A tyrosine stood on a helix near the start of the target, a thioesterase domain-containing protein from Saitoella complicata. Around it lay a site built from helical residues, a strand tryptophan and several loops, some rich in glycine. The binder was an 83-residue miniprotein. All structures and binding outcomes described here were computed, not measured.

Target sequence: MSDSSPKSSDADKIAYLTSILTSPLMSSGHQKHLLRTLKAVSVDDDWNIVLEMEVDDELCNPMGNLHGGAMALIVDVCTSFSGMGRGIGIAVSRNLSVSYLRPAPSGCKIQIETEVVSISKRMTLYRCTIRDAETKKIIAIGEHDKAILGGSHKL

Starting binder: PPKYTKYELMPMLHKLLYYILKNGLYDEDELYNADADDEDDTTPIAKILRGIRILGGDDVSDEQLERIAEIVEELMEKYAARQ

In silico complex, binder last:
Amino acid sequence: MSDSSPKSSDADKIAYLTSILTSPLMSSGHQKHLLRTLKAVSVDDDWNIVLEMEVDDELCNPMGNLHGGAMALIVDVCTSFSGMGRGIGIAVSRNLSVSYLRPAPSGCKIQIETEVVSISKRMTLYRCTIRDAETKKIIAIGEHDKAILGGSHKL
Amino acid sequence: PPKYTKYELMPMLHKLLYYILKNGLYDEDELYNADADDEDDTTPIAKILRGIRILGGDDVSDEQLERIAEIVEELMEKYAARQ
């Protein structure tokens, strides 16, 4: 009997996220280019995700630190992956907030940790923490509130 | 055995949804009024959203995987000439 067992659920989830990261779902070529080093590191049963990426000069302000706008894009994109894993198809942002706590200089590696805070019938709420991958110090924290379109999510 | 796993079908559904939305292949009512909860809603967006919700849930059955695969193949054929 051949082994037809499915891949482990974590490896399957990482393969799914990798497929998303390399596909048109990253929307425009500029967004895909700006986040080109983004990769999935881990996913738990609740679709809380750890991703990593490198801070390139292209993402930095003139002082050589990751732009606040780039951090907001990272929060937006990465928390949305958690929603996709949880079965959210179409959702639109209602609120995206980021608190910037430490600089992230060009050349550093950052970890992006998403948390699904709640999924209700018509709304989703996520938190996100961006850390220096080596020191684990928090660079930024964010929240992302999205409205679900096209039918209620059943709990 | 099903032709595809849920982790293969999920990105196919999201790619179809993205393609439909990006290319405006829906009327206004379809986008806003699609209802994944209504099994009688046979619009492409509603079918996709229902599939995504099922695949995002627990304990997806082989029958559900087979039915969602049929939807994916139907819609891919419908939109295949639009790249």

That tyrosine was the target's Y16, and the binder's first helix lay across it. The binder's third helix met the target loop from G87 to I90, while a binder loop reached the target's G150. Each design was made from, and compared with, the best one up to that point, called the reference.

## Design 1: Y18F/L31I

With Y18F/L31I applied, contact with the target was predicted to strengthen. In the binder's first helix, Y18 had hydrogen-bonded to the backbone of target P24 and rested against P24, L25 and S27. Phenylalanine gave up that bond and settled among target I20, L25, M26 and M84, nonpolar neighbors suited to a ring without a hydroxyl. In the second helix, L31 had only grazed target I90, whereas I31 lay against I90 and L149. The binder's H14 also gained a hydrogen bond to target Y16. Better hydrophobic burial was a plausible cause, though neither mutation could be credited alone. This design became the reference.

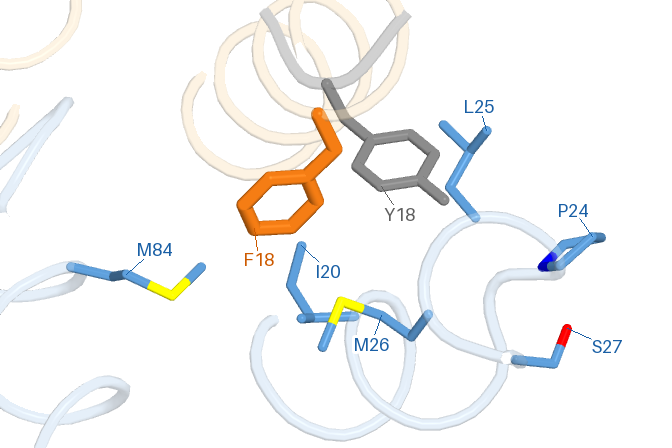
Y18F beside target I20, P24, L25, M26 and M84, with the old side chain in gray, the new one in orange and target residues in blue. The close-ups each come from a single predicted structure, whose polar contacts are dashed; the text follows the consensus of the predictions, so the two can differ.

## Design 2: I45Y

Introduced into the binder's third helix, I45Y impaired predicted binding. Tyrosine made fuller contact with target I90 than isoleucine had, but the binder's I31 lost I90, and its L49 lost both G89 and I90. The large ring apparently gained its place at its neighbors' expense, and it was not kept.

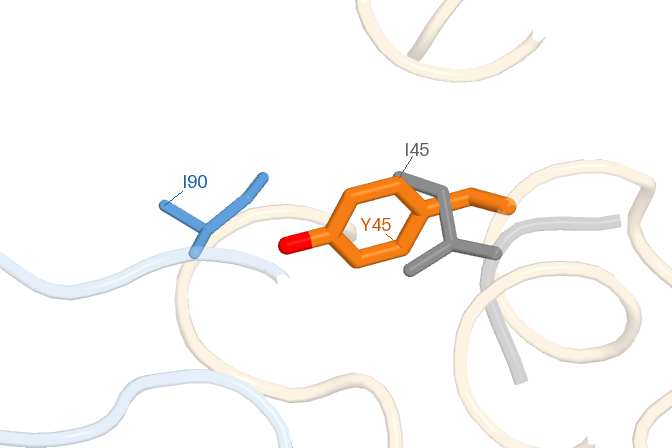
I45Y beside target I90.

## Design 3: M10L

In the model, M10L left the interface about as strong as before. Leucine, like methionine, offered a nonpolar surface from the first helix to the ring of target Y16. New contacts from binder Y7 to target W47 and from binder K22 to the backbone of target P24 brought no clear advantage, so the reference stood.

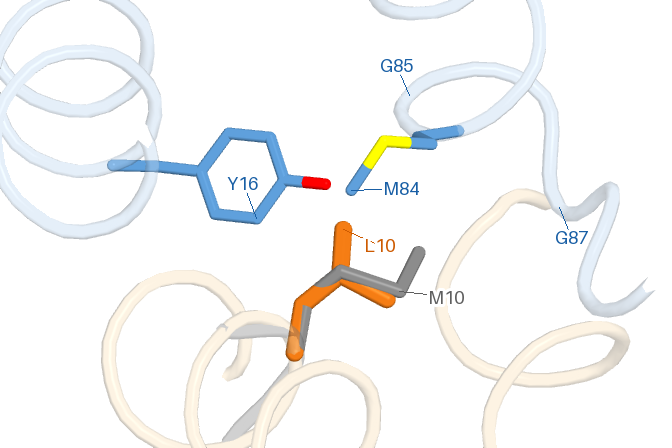
M10L near target Y16, M84, G85 and G87.

## Design 4: K15M/L17Y/A36L

After K15M/L17Y/A36L, the binder showed a large loss in predicted affinity and could no longer be placed reliably on the target. In the reference, K15 had hydrogen-bonded to target S19, L17 had covered target G89 and I90, and the loop residue A36 had shared a backbone hydrogen bond with target G150. Glycines allow a partner to approach closely, so larger side chains at 17 or 36 may have lacked room. The design was discarded with the cause unresolved.

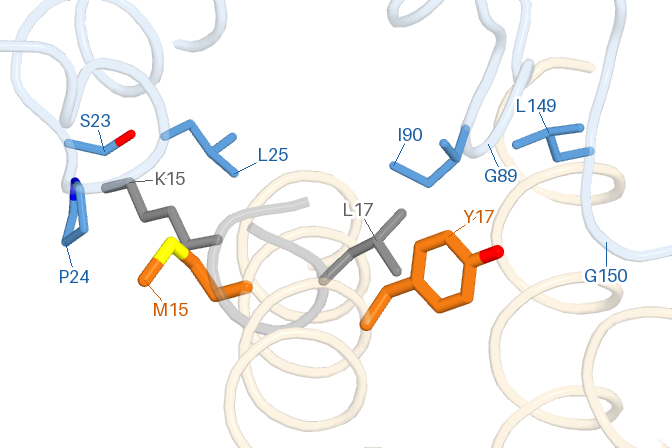
K15M and L17Y near target S23, L25, G89, I90 and G150.

## Design 5: L17F/D35E/L49A

On this prediction, L17F/D35E/L49A made binding much weaker, and no dependable complex emerged. The binder's L17 and L49 had both covered target G89 and I90, while its D35 had only brushed G150. Enlarging one leucine and truncating the other probably spoiled their joint fit, although the lengthened acid could not be excluded. None of the mutations was retained.

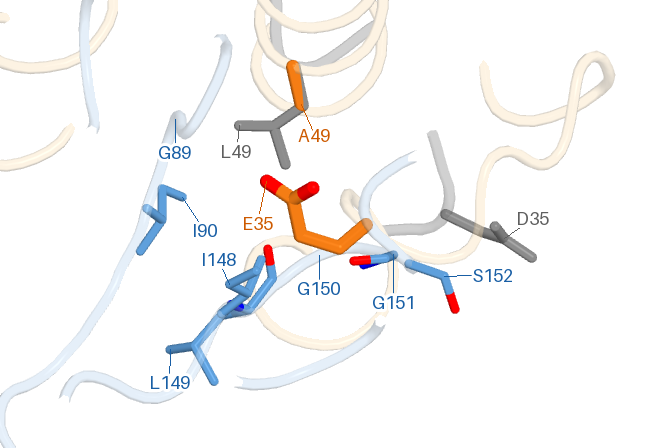
D35E and L49A near target G89, I90, L149 and G150, with the variant laid onto the earlier design's pose.

## Design 6: Y19H

Following Y19H, the modelled complex was about equally stable. The binder's Y19, in the first helix, had leaned on target L25, which the smaller, more polar histidine scarcely reached. That contact therefore seemed to contribute little. The reference kept its tyrosine.

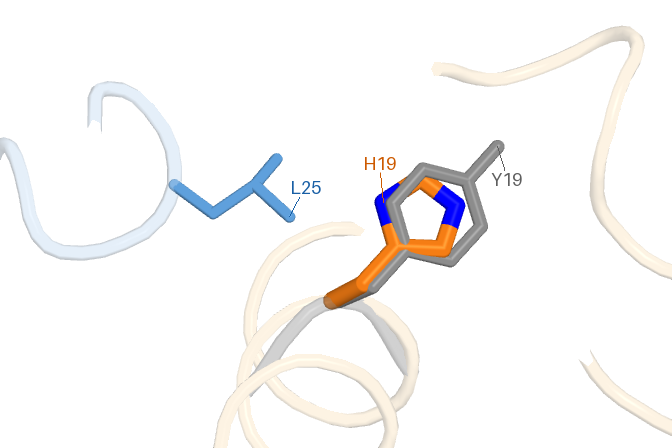
Y19H beside target L25.

## Design 7: P11H/Y19V/I31L

When P11H/Y19V/I31L was applied, the predicted strength of binding persisted essentially unchanged. In the first helix, H11 kept proline's contact with target Y16 and traded I20 for a hydrogen bond to target S19. V19 let go of target L25, and L31 only skimmed target I90 and G150. The binder's H14 and K15 lost hydrogen bonds, while its Y7 gained target Y16 and W47. Gains and losses may have cancelled, and the reference remained.

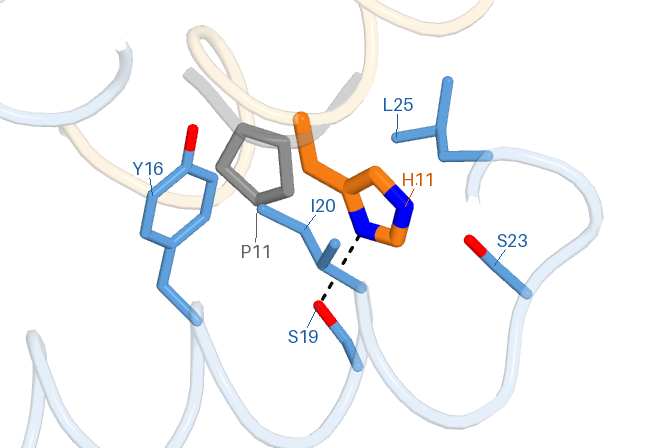
P11H near target Y16, S19 and I20.

## Design 8: Y7L/M10Y/R53K

In this binder, Y7L/M10Y/R53K severely impaired predicted binding, leaving no trustworthy arrangement of the chains. Y7, early in the first helix, had lain along target D12 and K13, and M10 against target Y16. R53, in the third helix, had made only glancing contacts, including target G151 and S152. Removing one ring and adding another a turn away may have upset the fit around target Y16, but the effects could not be separated. The design was dropped.

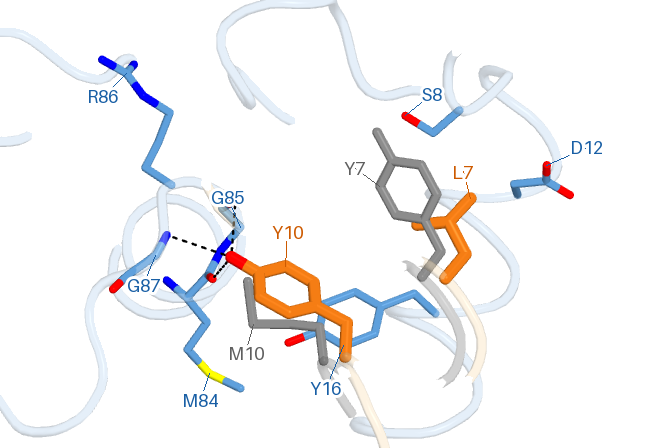
M10Y and Y7L near target D12, Y16, M84 and G85.

## Design 9: M10K/I52N/R53L

The model indicated that M10K/I52N/R53L greatly weakened the interface, and it settled on no credible binding mode. Lysine put a charge where methionine had met target Y16, and asparagine put an amide where the third helix's I52 had covered target G87 and G89. Polar groups are costly to bury without partners, which offered one explanation, though the arginine at 53 was also lost. The reference was unchanged.

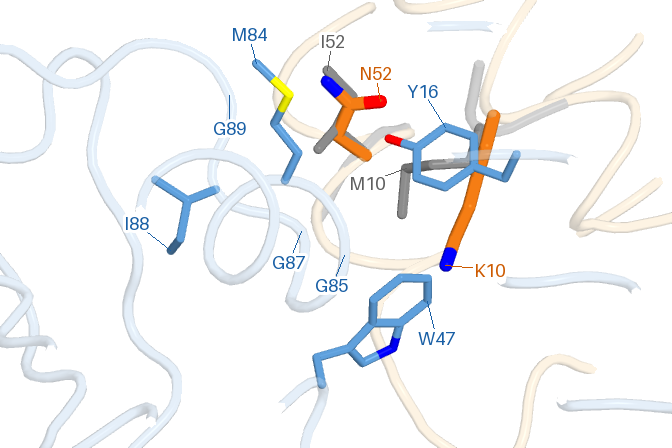
M10K and I52N near target Y16, M84, G87 and G89.

## Design 10: Y32Q

After Y32Q, the binder's expected affinity was on a par with the reference. The second helix's tyrosine had rested on target L149, whereas glutamine found no lasting partner. Binder I31 also slipped off target I90, while binder K22 gained a hydrogen bond to the backbone of target P24. The ring appeared dispensable, but its replacement offered no benefit and was not adopted.

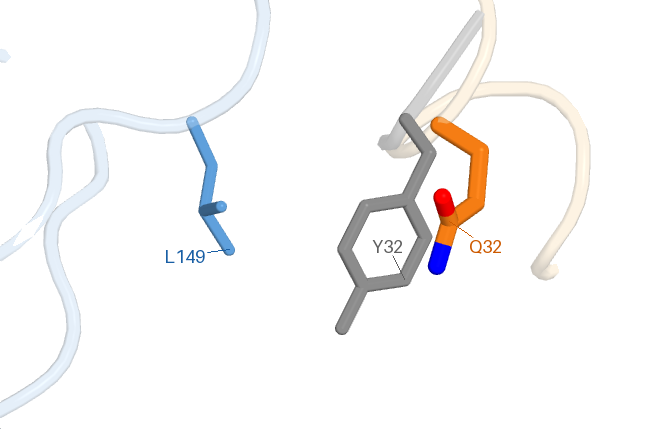
Y32Q beside target L149.

## Design 11: L49Y

By this calculation, L49Y made binding weaker. Tyrosine touched the same target residues as leucine, namely G89, I90 and G150. However, the hydrogen bonds from binder A36 to target G150 and from binder H14 to the backbone of target M84 disappeared. The bulkier ring probably held the chains slightly apart, so leucine stayed.

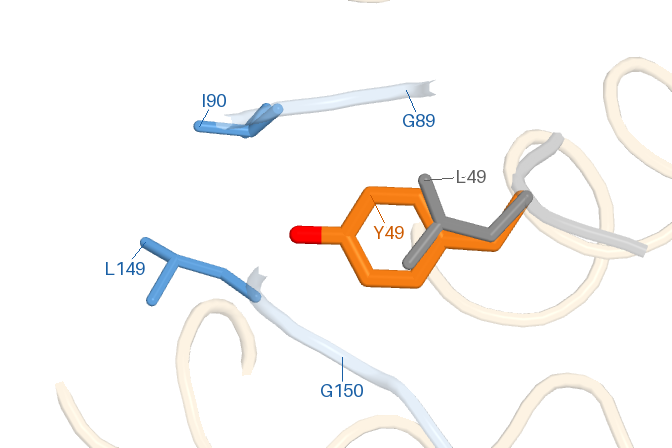
L49Y against target G89, I90, L149 and G150.

## Design 12: P11A/K22E/K47L

Following P11A/K22E/K47L, the predicted complex was more stable. A11 kept contact with target Y16 but gave up I20. K22 had only skirted the target loop around P24 to S28, and neither E22 nor the old or new residue at 47 engaged the target consistently. Elsewhere, binder Y7 gained target W47 and binder D37 gained S152, while binder H14, I31 and Y32 lost contacts. These shifts did not clearly explain the gain. Alanine suits a helix better than proline and may have steadied the first one, but that remained an inference. All three mutations entered the reference.

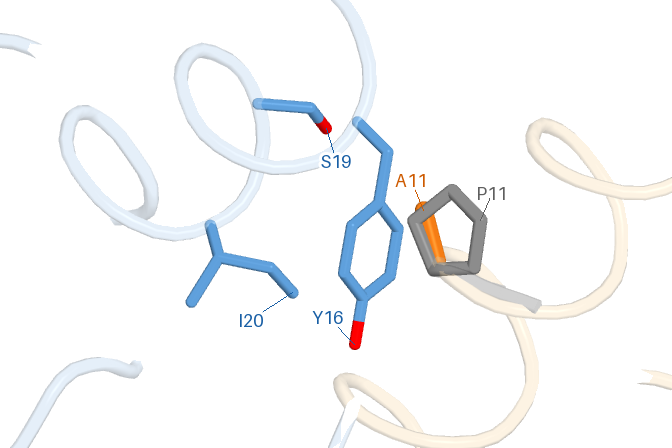
P11A near target Y16, S19 and I20.

## Design 13: L49V

With L49V applied, binding was expected to hold roughly steady. The shorter valine retained target I90 but no longer reached G89 or G150, and binder Y32 regained target L149. Taken with L49Y, this suggested that the position tolerated modest shrinkage better than aromatic bulk. The reference kept leucine.

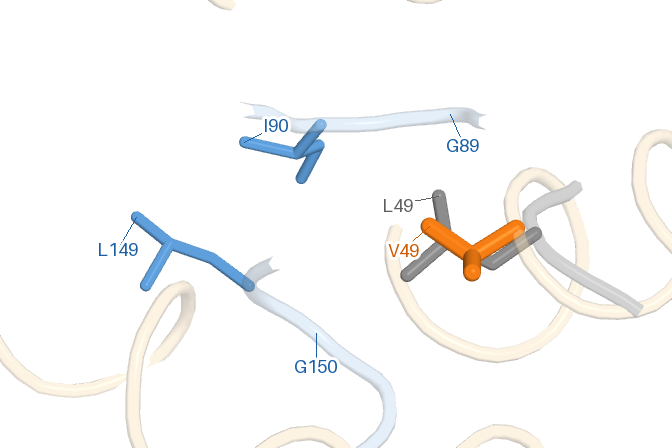
L49V near target G89, I90 and G150.

## Design 14: M10A/D35S

Once introduced, M10A/D35S impaired modelled binding. A10 still touched target Y16, although a methyl group offers far less surface than methionine. In the binder's loop, S35 lost the faint contacts of aspartate with target G150 and G151, and nearby D37 lost target S152. Either thinner cover on target Y16 or a looser loop could have been responsible, and both mutations were set aside.

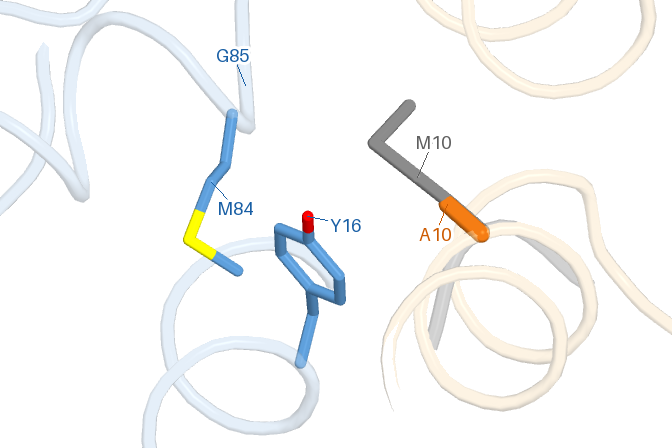
M10A near target Y16, M84 and G85.

## Design 15: Y7D/A11P/H14S

According to the model, Y7D/A11P/H14S weakened the interface drastically, and the binder's position became uncertain. All three first-helix residues had touched target Y16, with Y7 also spanning target D12, K13 and W47, and H14 reaching target M84. The design removed both rings from this face and restored a proline, so several causes were possible. It was not carried forward.

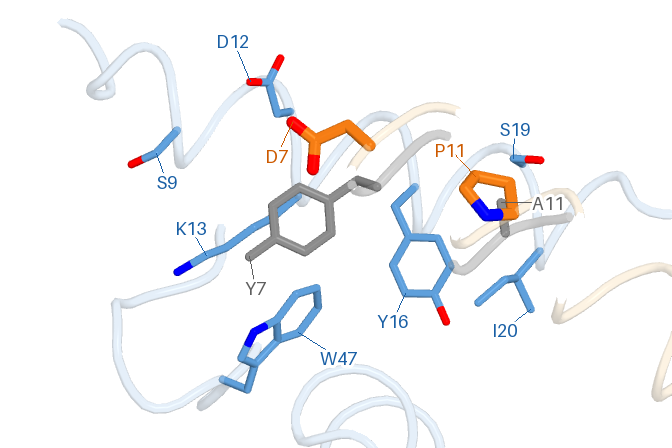
Y7D and A11P near target D12, K13, Y16 and W47.

## Design 16: Y7D

After Y7D alone, the binder showed a large loss in computed affinity. Aspartate formed a hydrogen bond to target S8, but it forfeited tyrosine's packing against target D12, K13, Y16 and W47 and placed its negative charge close to that of D12. Farther away, binder F18 lost target I20, and binder D37 and R53 lost target S152. Lost aromatic surface and charge repulsion were the likely causes, and this mutation could by itself have accounted for much of the previous design's decline. Tyrosine was retained.

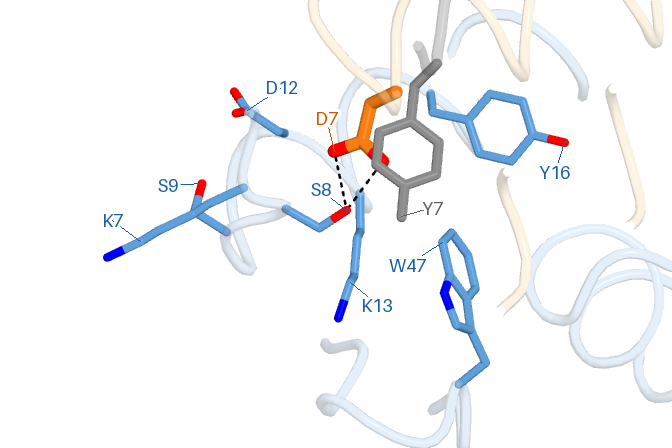
Y7D near target S8, D12, K13, Y16 and W47.

## Design 17: M10L

On this prediction, M10L made binding stronger. Leucine lay against target Y16 just as methionine had, so the contacts did not explain why a mutation that was neutral in design 3 now helped. The reference had since acquired P11A/K22E/K47L, and the less flexible leucine may have fitted better in that setting. This design became the reference.

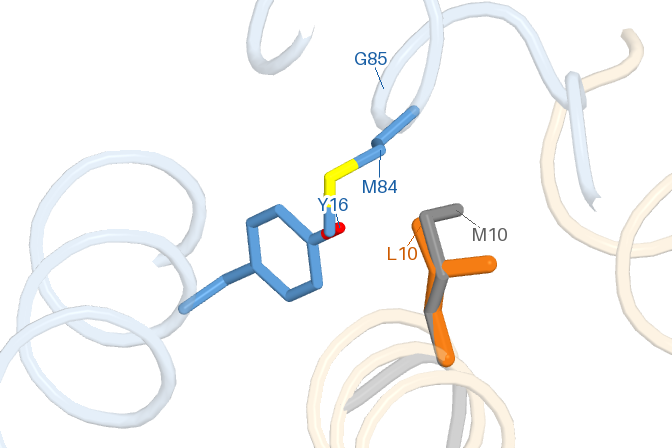
M10L near target Y16, M84 and G85.

## Design 18: K15I/G56A/A80G

Following K15I/G56A/A80G, the complex was predicted to be more stable. K15 had hydrogen-bonded to target S19 and touched I20 and S23. Isoleucine surrendered that bond, kept I20 and S23, and extended to target L25 and M26, a largely nonpolar patch. A56, in the third helix, stayed at the fringe of target G85, R86 and G87, and the loop position 80 remained outside the interface. Binder Y7 lost target Y16, and binder I52 lost G89. The new hydrophobic contacts were the most visible explanation, though helix stabilization by A56 may have contributed. All three mutations were carried forward.

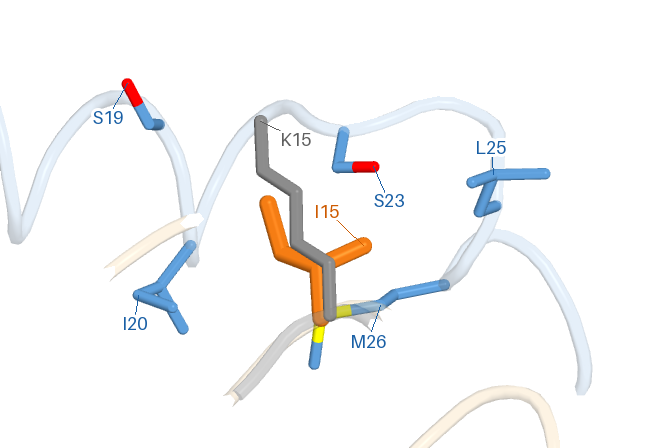
K15I among target S19, I20, S23, L25 and M26.

## Design 19: L10F/A34H/D37A

When L10F/A34H/D37A was applied, the predicted hold on the target weakened. F10 added target G85 to its contact with Y16, and the loop residue H34 pressed on target G150, which alanine had only brushed. A37, however, lost aspartate's hydrogen bond to the backbone of target S152. Binder A36 and H14 lost their bonds to the backbones of target G150 and I88, and binder L49 left G150. Extra packing, here and elsewhere, apparently failed to repay those losses, and the design was not kept.

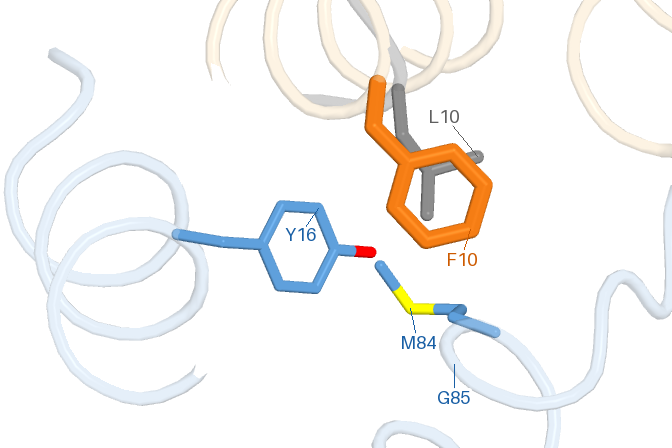
L10F near target Y16, M84 and G85.

## What the target asked of a binder

Design 18 was the best overall, with a confidently modelled interface and far better predicted binding than the starting binder. It carried M10L/P11A/K15I/Y18F/K22E/L31I/K47L/G56A/A80G.

Final binder: PPKYTKYELLAMLHILLFYILENGLYDEDEIYNADADDEDDTTPIALILRGIRILAGDDVSDEQLERIAEIVEELMEKYGARQ

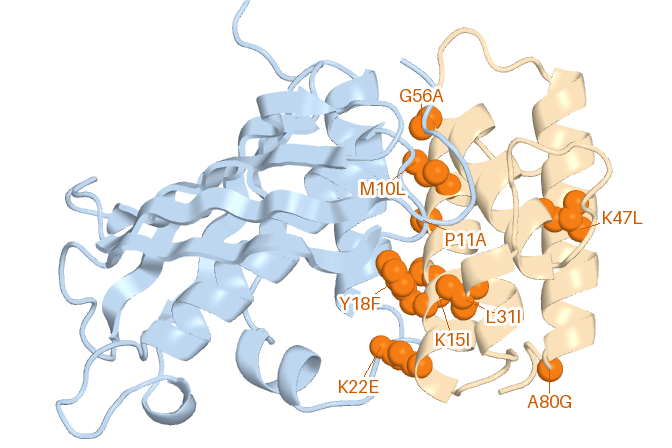
The whole final complex, with the target in pale blue, the binder in pale orange and the side chains that differ from the start as orange spheres.

The predictions favored a largely nonpolar face on the binder's first helix. Tyrosine at 7 lay against target D12, K13 and W47, leucine at 10 and alanine at 11 met target Y16, and histidine at 14 hydrogen-bonded to Y16 and the backbone of target I88. Isoleucine at 15 and phenylalanine at 18 together covered target I20, L25, M26 and M84, although both had arrived alongside other mutations.

Against the target's G87 to I90 loop, the models favored medium-sized aliphatic side chains at binder positions 17, 31, 49 and 52, with valine tolerated at 49. The final complex also bonded to the target backbone from G150 to S152, through the backbone of binder A36 and through binder D37 and R53. The binder's rings at 19 and 32 appeared optional.

The predictions argued most directly against aspartate at binder position 7, beside target D12, and against tyrosine at 45 or 49, near target I90. With less certainty, because the mutations came in groups, they also disfavored aromatic rings at 10 or 17, alanine at 10, charged or polar side chains at 10 or 52, and changes that disturbed the binder loop's hydrogen bonds to the target backbone.